Reshaping an antibody Fv against ribonuclease P protein

Our target is the ribonuclease P protein component from the Parcubacteria group: MLSEIQKINKKKDFDEIFKKGKIFKGGFLILKIIKNNSGKSRFAFIVSQKVSKKAVIRNKIRRRLAQIIRLNLQNIKVGADIVLIALPGIEKENFLNIQKILNNLLAKAKIIF

Our starting antibody Fv, numbered sequentially along each chain, is: VH: EVQLQQSGAELVKPGASVKLSCTASGFSATNGVIHWVKQRPEKGLEWIGRIRLLNGNTKYDPKFQDKATITADTSSNTAYLQLSSLTSEDTAVYYCAGWFGYNKDYWGQGTTLTVSS VL: DIQMTQSPASLSASVGETVTITCRASGNIDWYLAWYQQKQGKSPQLLVYNTDNLADGVPSRFSGSGSGTQYSLKINSLQPEDFGSYYCQHYYSVPFTFGGGTKLEIK

The two are predicted to dock like this:
């Protein structure tokens, strides 16, 4: 059974993350994180038209990022709101490279240990 | 449900080496992280190190760096703790543990190691 | 390396009392702190993670608090099953050290 990713869905929660969240950068990804009160980690994946004008490509990138998060869910020890922002260049990368960069970023941000 | 099953008690002589095992069921070897923890009878818990089963990446407490070697076999979902040049200070219960899911952990039952002449 | 100083080392209390156990870190650990309960002869079990989030199945009479370098575990209205040993652990940076432990005994 696939683990379900919890998502951030309120504007005020996004605003809090963007105003006060800790920022980590790695390659073609930015990660913002803020501790939440629920104890369950929630995610958002932002891929803008600056990465690609084609929605199919943007959605493919979102699905790849989500899959990497699913592979890590059992190792997450944090209850935090986490935003992942894709930067231009990610559309040219294969899954294994994206996974390597994101896993390193998750470790740097102390989301996985 | 995740379970961690550890190998049985060991009685060994000073100067020897021992390899303890921790087999996980109910979780993917590609995503697992196994921690090793030492507990002596009069002492509390001491973190030894951990291994990521996906790629074998390890981290150690520096005080165990020359004593302990953590390895894994992903085909059997098993992590190992090898202890070398055993002394009486190595007599302890050794636990393996994992943090699985958002808000739950799993611990093996512990392996008692006795180092005696 | 960040060291955890846990106090008290032992504590006697009666059923129904409220107790507080503290841990002090030698450096800032942000919110990366867990509390464990260990009953005699058993493996440790997670009580609290991320300073103040209760693990699954943990009664609400347990609560964690703290920030920076000072952290507390509070147990309201002690029950007979609460007696045992308690440990804090930080996971801010390797090594993920434990506090020295607190043995909670029935008075």
């Amino acid at each position: 059974m696939l683990s379900e990713i919890q998502k951030i869905n309120k504007k005020k929660d996004f605003d809090e993350i963007f105003k006060k969240g800790k920022i980590f950068k790695g390659g073609f990804l930015i990660l913002k994180i803020i501790k939440n009160n629920s104890g369950k980690s929630r995610f958002a994946f932002i891929v803008s038209q600056k990465v690609s004008k084609k929605a199919v490509i943007r959605n493919k990138i979102r699905r790849r990022l989500a899959q990497i998060i699913r592979l890590n869910l059992q190792n997450i020890k944090v209850g935090a709101d986490i935003v992942l922002i894709a930067l231009p260049g990610i559309e040219k990368e294969n899954f294994l490279n994206i996974q390597k960069i994101l896993n390193n970023l998750l470790a740097k941000a102390k989301i996985i240990f | 449900e995740v379970q961690l099953q550890q190998s049985g008690a060991e009685l060994v002589k000073p100067g020897a080496s021992v390899k303890l095992s921790c087999t996980a069921s109910g979780f993917s070897a590609t995503n697992g992280v196994i921690h090793w923890v030492k507990q002596r009878p009069e002492k509390g818990l001491e973190w030894i190190g951990r291994i990521r089963l996906l790629n074998g990446n390890t981290k150690y407490d520096p005080k165990f760096q020359d004593k302990a070697t953590i390895t894994a076999d992903t085909s059997s979902n098993t992590a190992y703790l090898q202890l070398s040049s055993l002394t009486s200070e190595d007599t302890a219960v050794y636990y393996c543990a994992g943090w699985f899911g958002y808000n739950k952990d799993y611990w093996g039952q512990g392996t008692t190691l006795t180092v005696s002449s | 390396d960040i060291q955890m100083t846990q106090s008290p080392a032992s504590l006697s209390a009666s059923v129904g009392e409220t107790v507080t156990i503290t841990c002090r870190a030698s450096g800032n650990i942000d919110w990366y702190l867990a509390w464990y309960q260990q009953k005699q002869g058993k493996s440790p079990q997670l009580l609290v993670y991320n300073t103040d989030n209760l693990a699954d199945g943990v009664p609400s009479r347990f609560s964690g608090s703290g920030s920076g370098t000072q952290y507390s575990l509070k147990i309201n209205s002690l029950q007979p099953e609460d007696f045992g040993s308690y440990y804090c652990q930080h996971y801010y940076s390797v090594p993920f050290t434990f506090g020295g432990g607190t043995k909670l005994e029935i008075k």

Every structure and binding outcome here is computed, and none is measured.

We begin with heavy N31->D, light Y32->K and light Y49->L, and against the target this form is predicted to perform worse than the start. Originally, heavy N31 hydrogen bonds with target L71 and N75. Light Y32 bonds to the backbone of target A109 and lies against K110 and F113, while light Y49 bonds to the backbone of target G39. The variant cannot be placed reliably, so we can't apportion blame. The start remains our current lead.

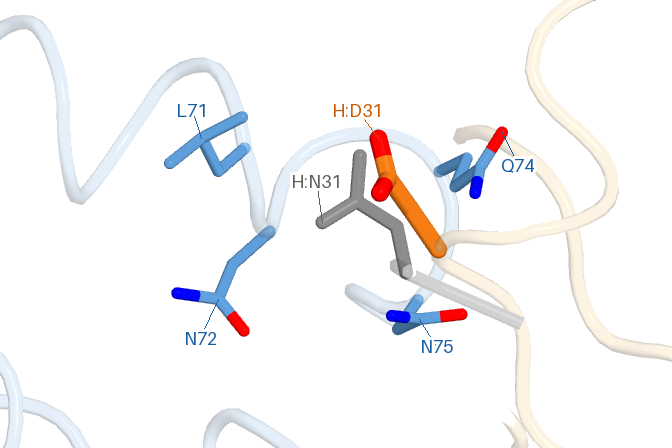
Heavy N31->D is overlaid on the earlier pose near target L71, N72, Q74 and N75, with the old side chain gray, the new one orange and the target's residues blue. Dashes in these pictures mark polar contacts in a single prediction; the text follows the consensus of the predictions, so the two can differ.

With heavy V33->I and light Y92->F, the predicted affinity stays about where it was. The longer isoleucine keeps valine's contact with target N75 and also reaches F113. Light F92 keeps both the backbone hydrogen bond and the packing with target K110, which suggests the tyrosine hydroxyl adds little. We keep neither substitution.

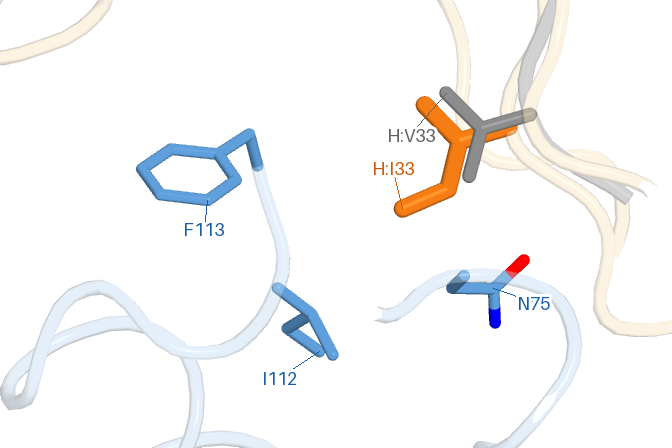
Heavy V33->I is shown with target N75, I112 and F113.

Next comes heavy R50->W, a computed improvement on the current lead. The arginine lies against target F113 and hydrogen bonds to its backbone. Tryptophan keeps only the packing, and a broad aromatic ring plausibly suits that phenylalanine better. The neighbours adjust too: heavy W99 trades target K77 for F113, heavy R52 meets target N75, and light W31 gains target I34, while heavy N31 loses its packing with target L71 and its bond to N75. This becomes the current lead.

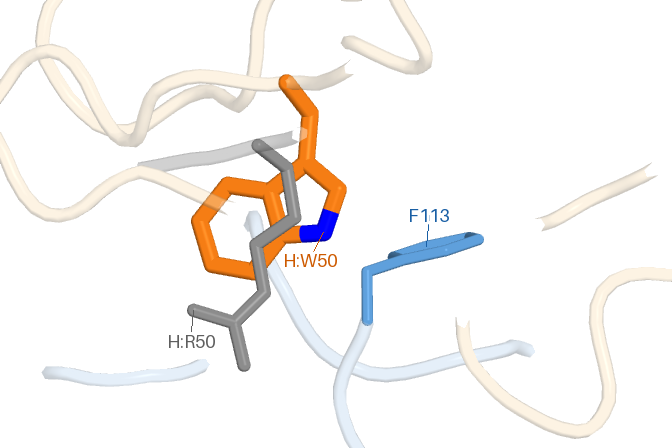
Heavy R50->W is shown with target F113.

Provided heavy R52->L is present, the binder's hold is expected to loosen sharply. In the current lead, this arginine of the second heavy loop rests against target N75. With leucine, no dependable binding arrangement emerges. A long side chain with a polar tip probably suits the target's amide better than a short, greasy one. The arginine stays.

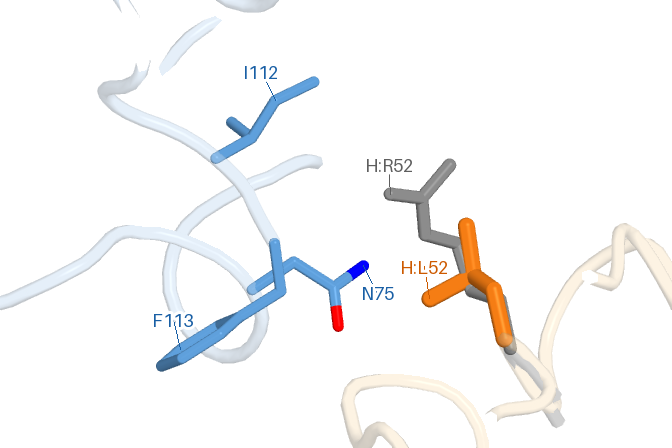
Heavy R52->L is overlaid on the earlier pose near target N75, I112 and F113.

Now light Y91->D: a probable impairment, and a large one. This tyrosine in the third light loop lies against target K77 and F113, and its backbone hydrogen bonds to K77. You might expect aspartate to pair with that lysine, but the modelled complex becomes uncertain. Apparently a charge cannot replace the ring's surface, so we keep the tyrosine.

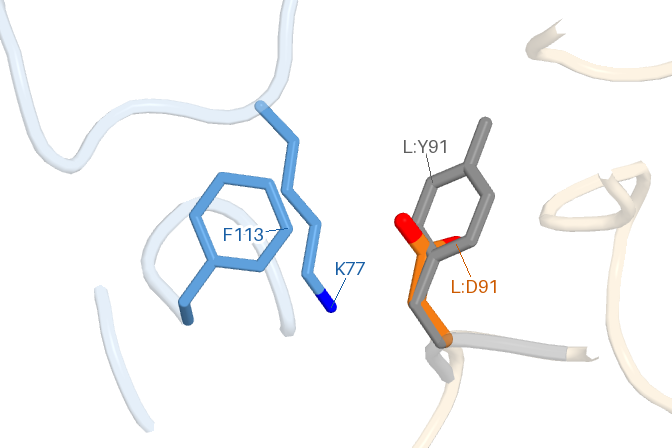
Light Y91->D is overlaid on the earlier pose beside target K77 and F113.

The form with light W31->Q, Y32->Q and Y49->H is predicted to perform far worse than the current lead. In that lead, light W31 covers target I33, I34 and K35. Light Y32 now contacts target K77 and K110, bonding to the latter's backbone, and light Y49 meets target G39 and V78. The variant has no trustworthy placement. Lost aromatic surface is a likely cause, though this step can't tell us where. We discard all three.

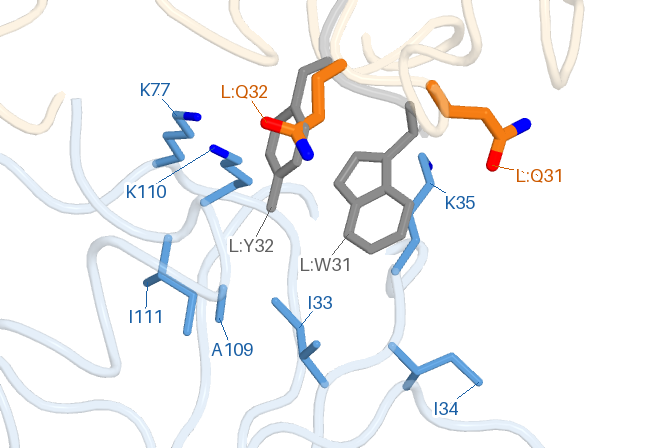
Light Y32->Q and W31->Q are overlaid on the earlier pose among target I33, I34, K35, K77 and K110.

With light Y91->S, the computed affinity falls steeply. The tyrosine's ring lies against target K77 and F113, and with serine we can no longer say how the partners meet. Serine is neutral, so the trouble with aspartate was probably more than its charge: both remove the ring. The current lead stands.

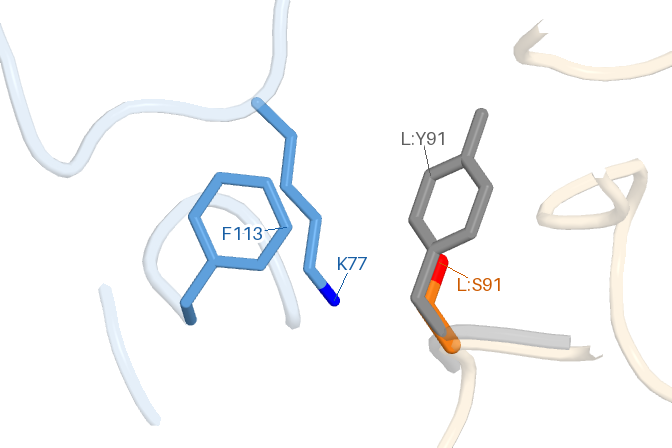
Light Y91->S is overlaid on the earlier pose beside target K77 and F113.

Our next step is heavy S28->R, a predicted regression from the current lead. The serine only grazes target Q74, and the arginine finds no lasting partner. The binder shifts, however. Heavy N31 gains hydrogen bonds with target L71 and N72, while heavy R52 leaves target N75 and light W31 leaves target I33 and I34. The new bonds seem a poor trade for that packing, and we keep the serine.

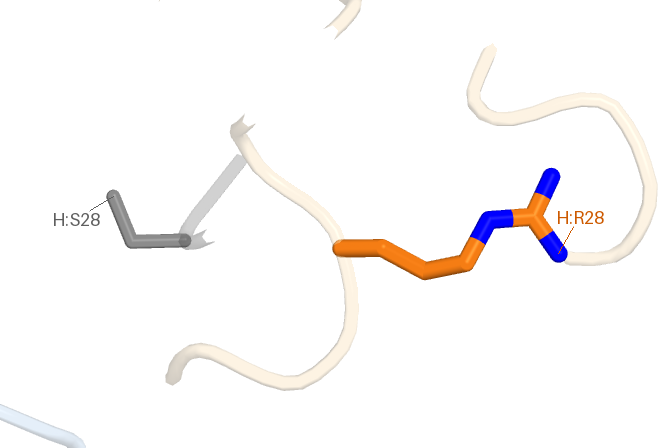
Heavy S28->R is shown with the old binder overlaid on the new pose and no target residue near enough to draw.

Given heavy G32->S, light Y32->Q and light D52->E, the modelled hold loosens greatly. Beforehand, heavy G32 brushes target Q74, light Y32 sits against target K77 and K110, and light D52 forms a salt bridge with target K35. Afterwards, the arrangement is too uncertain to read. Glutamate keeps the charge but changes the reach, serine adds bulk, and glutamine removes a ring. Any of these could matter, and none goes forward.

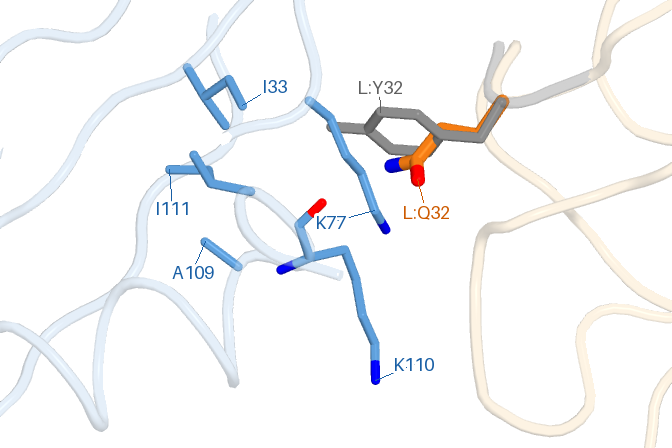
Light Y32->Q is overlaid on the earlier pose among target I33, K77, A109, K110 and I111.

Take heavy V33->I with light N50->R: a severe impairment, by prediction. Heavy V33 hardly reaches target N75, whereas light N50 hydrogen bonds to the backbone of target V78. No convincing complex comes out for the variant. The isoleucine was tolerated earlier, in different company, so suspicion leans toward the arginine, a long, positive side chain near target K35 and K77. That remains an inference, and we drop both.

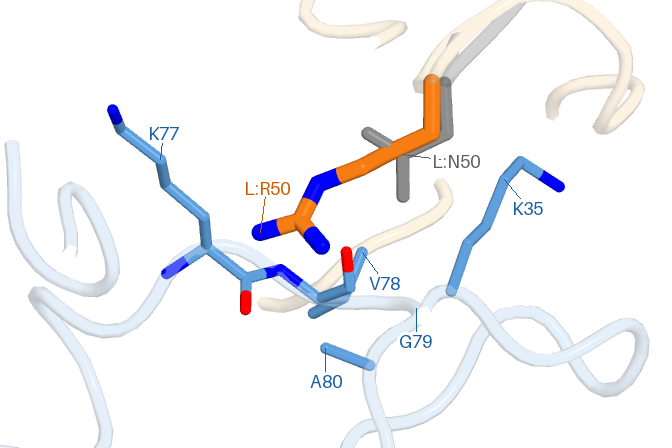
Light N50->R is overlaid on the earlier pose near target K35, K77, V78, G79 and A80.

Against the target, the light W31->G form is computed to perform far worse than the current lead. Tryptophan spreads across the target strand at I33, I34 and K35. Glycine has no side chain to offer, and the binder's position becomes unclear. The lost cover is the likeliest explanation, though a floppier loop may contribute. We keep the tryptophan.

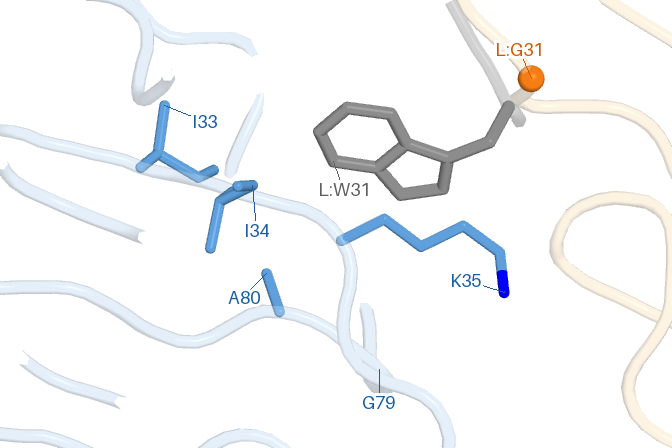
Light W31->G is overlaid on the earlier pose near target I33, I34, K35, G79 and A80.

With heavy G32->P, heavy F100->L and light Y91->S, the expected affinity drops a long way. Both heavy residues only skim target Q74, while light Y91 engages target K77 and F113. We get no reliable contacts for the variant. The serine was very damaging alone and could account for this, so we learn little about the heavy substitutions. The current lead is unchanged.

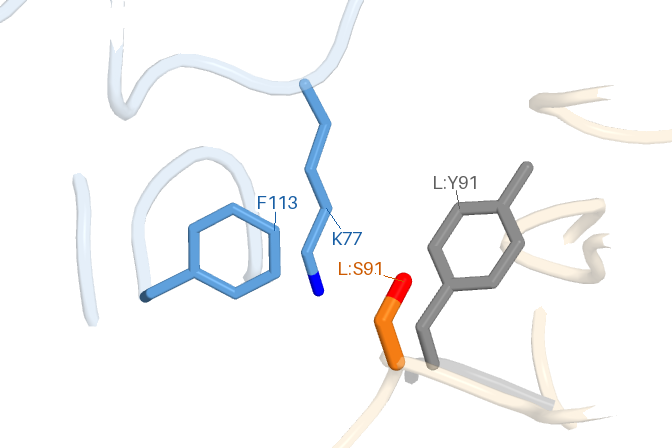
Light Y91->S is shown with target K77 and F113.

Then we have light Y32->K by itself, a large predicted regression. The tyrosine rests against target K77 and K110 and bonds to the K110 backbone, whereas the lysine variant has no well-defined fit. A ring can lie along the hydrocarbon stems of lysines, while another lysine would plausibly repel their charged tips. We set it aside.

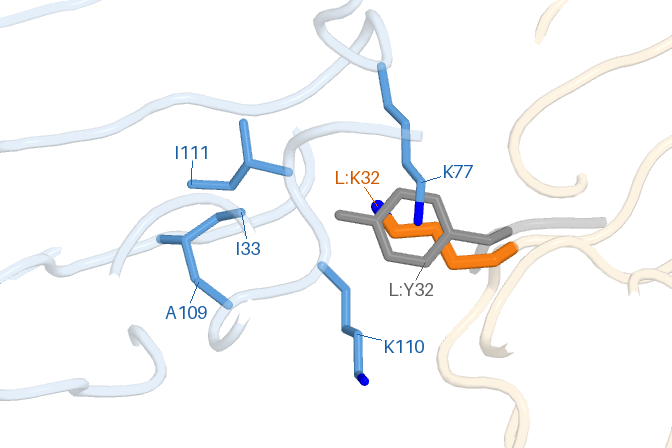
Light Y32->K is overlaid on the earlier pose among target I33, K77, A109, K110 and I111.

Provided heavy N31->L, L54->K and W99->L are present, the hold is predicted to tighten. Heavy position 31 gives up target Q74, heavy position 99 gives up target F113, and none of the new side chains touches the target consistently. Elsewhere, heavy R52 gains a hydrogen bond to target N75 and heavy F100 settles against target F113. Meanwhile light Y32 loses its packing with target K110, and light Y91 its packing with target K77 and F113. The benefit may be indirect, but these mixed changes don't clearly explain it or single out a substitution. All three enter the current lead.

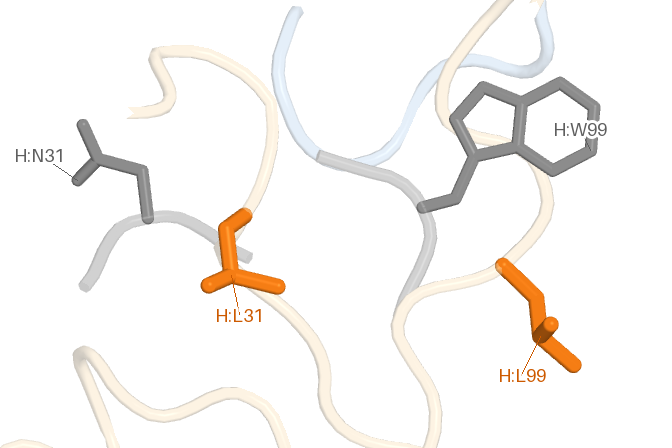
Heavy W99->L and N31->L are shown with the old binder overlaid on the new pose and no target residue near enough to draw.

Now light Y32->R with light Y92->R: a probable impairment, and a severe one. In the current lead, light Y32 lies against target K77 and bonds to the K110 backbone. Light Y92 lies against target K110 and bonds to K77 through its own backbone. With the arginines, the docking is unresolved. Adding positive charge beside these lysines is a plausible cause, though we can't separate the two effects. Neither is kept.

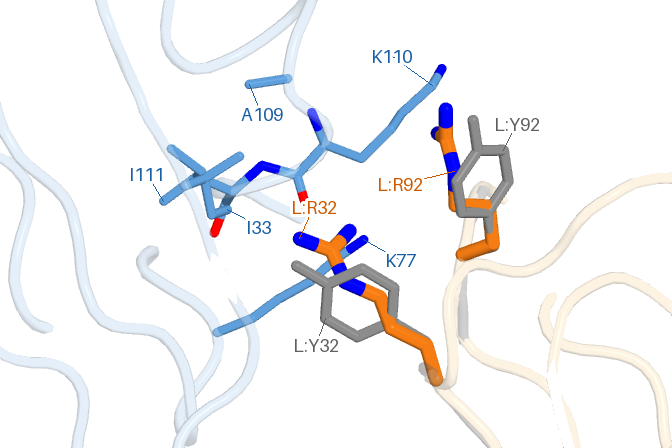
Light Y32->R and Y92->R are overlaid on the earlier pose among target I33, K77, A109, K110 and I111.

The form carrying light Y91->D and S93->T is predicted to perform far worse than the current lead. Light S93 just brushes target K110, and light Y91 now shows only its backbone bond to target K77. Aspartate could make that bond in principle, yet no credible placement appears. Perhaps the ring also supports the loop's shape, although the threonine may share the blame. We leave both behind.

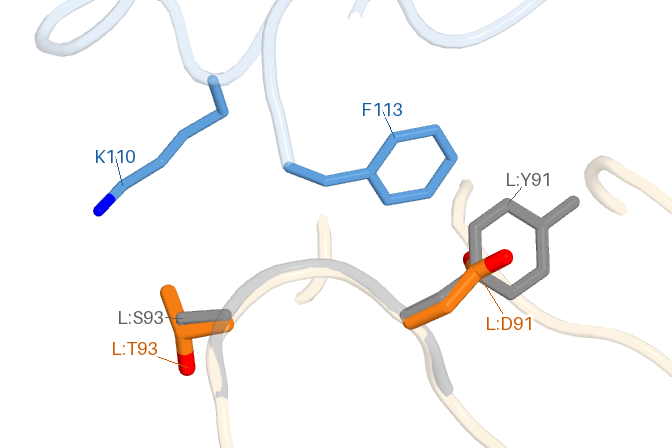
Light Y91->D and S93->T are overlaid on the earlier pose near target K110 and F113.

With light Y91->D and V94->P, the modelled affinity falls sharply. Light V94 has no regular target partner, and the variant's structure is too doubtful to show whether light position 91 still bonds to target K77. Proline may distort the loop, but the aspartate was already harmful alone. We stay with the current lead.

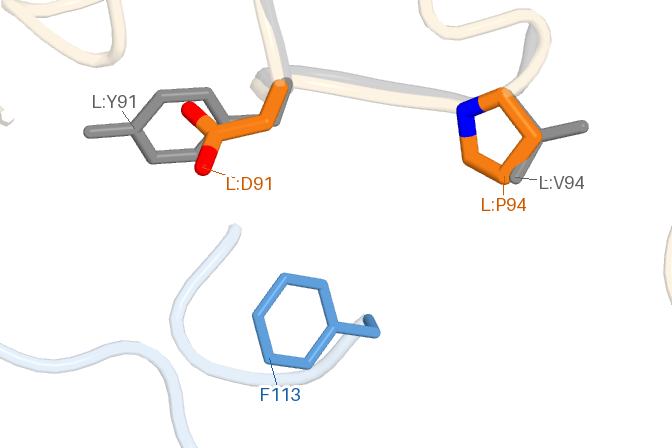
Light Y91->D and V94->P are overlaid on the earlier pose near target F113.

Next come light Y32->F and Y49->L, a predicted improvement on the current lead. Without its hydroxyl, light position 32 loses the bond to the target K110 backbone, but the ring keeps K77 and now lies against K110 and I111 too. Light position 49, in the framework, swaps a glancing contact with target G39 for one with V78. Since every variant with lysine, glutamine or arginine at light 32 fared poorly, the ring seems to be what counts there. Neither substitution is isolated, so they share the credit, and we keep both.

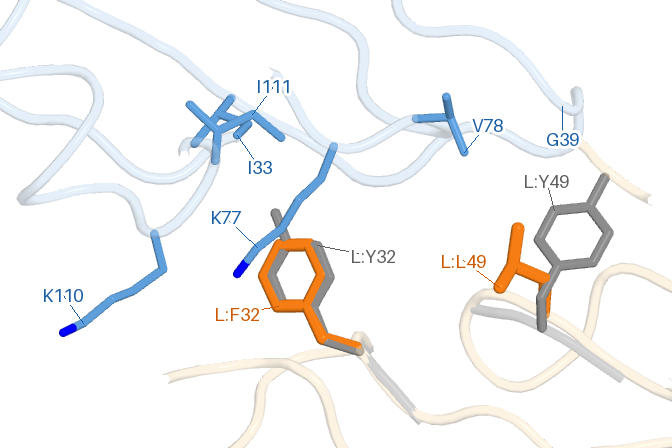
Light Y32->F and Y49->L are shown with target I33, G39, K77, V78, K110 and I111.

That gives us the best design overall, predicted to bind far better than the start. It carries heavy N31->L, R50->W, L54->K and W99->L, with light Y32->F and Y49->L, and it reads: VH: EVQLQQSGAELVKPGASVKLSCTASGFSATLGVIHWVKQRPEKGLEWIGWIRLKNGNTKYDPKFQDKATITADTSSNTAYLQLSSLTSEDTAVYYCAGLFGYNKDYWGQGTTLTVSS VL: DIQMTQSPASLSASVGETVTITCRASGNIDWFLAWYQQKQGKSPQLLVLNTDNLADGVPSRFSGSGSGTQYSLKINSLQPEDFGSYYCQHYYSVPFTFGGGTKLEIK

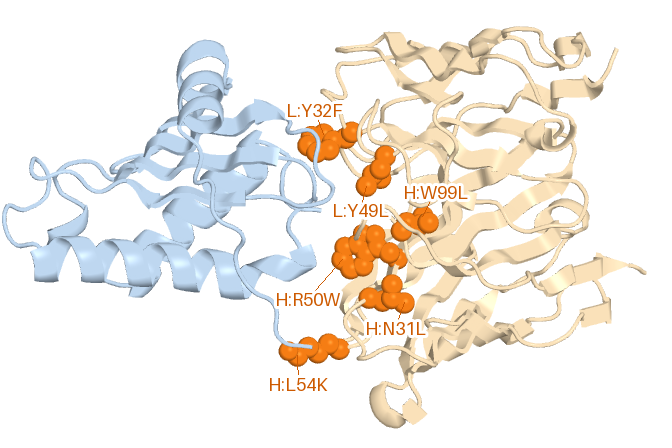
The whole final complex has the target in pale blue and the binder in pale orange, with side chains that differ from the start as orange spheres.

So what does this target want? The predictions favor aromatic surfaces on the light chain: tryptophan at light 31 across target I33 to K35, and a ring at light 32 against target K77, K110 and I111, with no need for a hydroxyl. They favor keeping tyrosine at light 91, and accept tyrosine or phenylalanine at light 92. Around these rings, light D30 and D52 pair with target K22 and K35, and light N50 and N53 hydrogen bond to target V78 and K35, although no step tests those residues alone.

On the heavy chain, the predictions favor tryptophan over arginine at position 50, and arginine at position 52, facing target N75. Target F113 ends up with aromatic partners, heavy F100 and light F96, and heavy T30 touches target M1. What the predictions disfavor is exchanging the rings at light 31, 32 and 91 for small or polar side chains, putting leucine at heavy 52 or arginine at heavy 28, and bringing positive charge up against the target's lysines.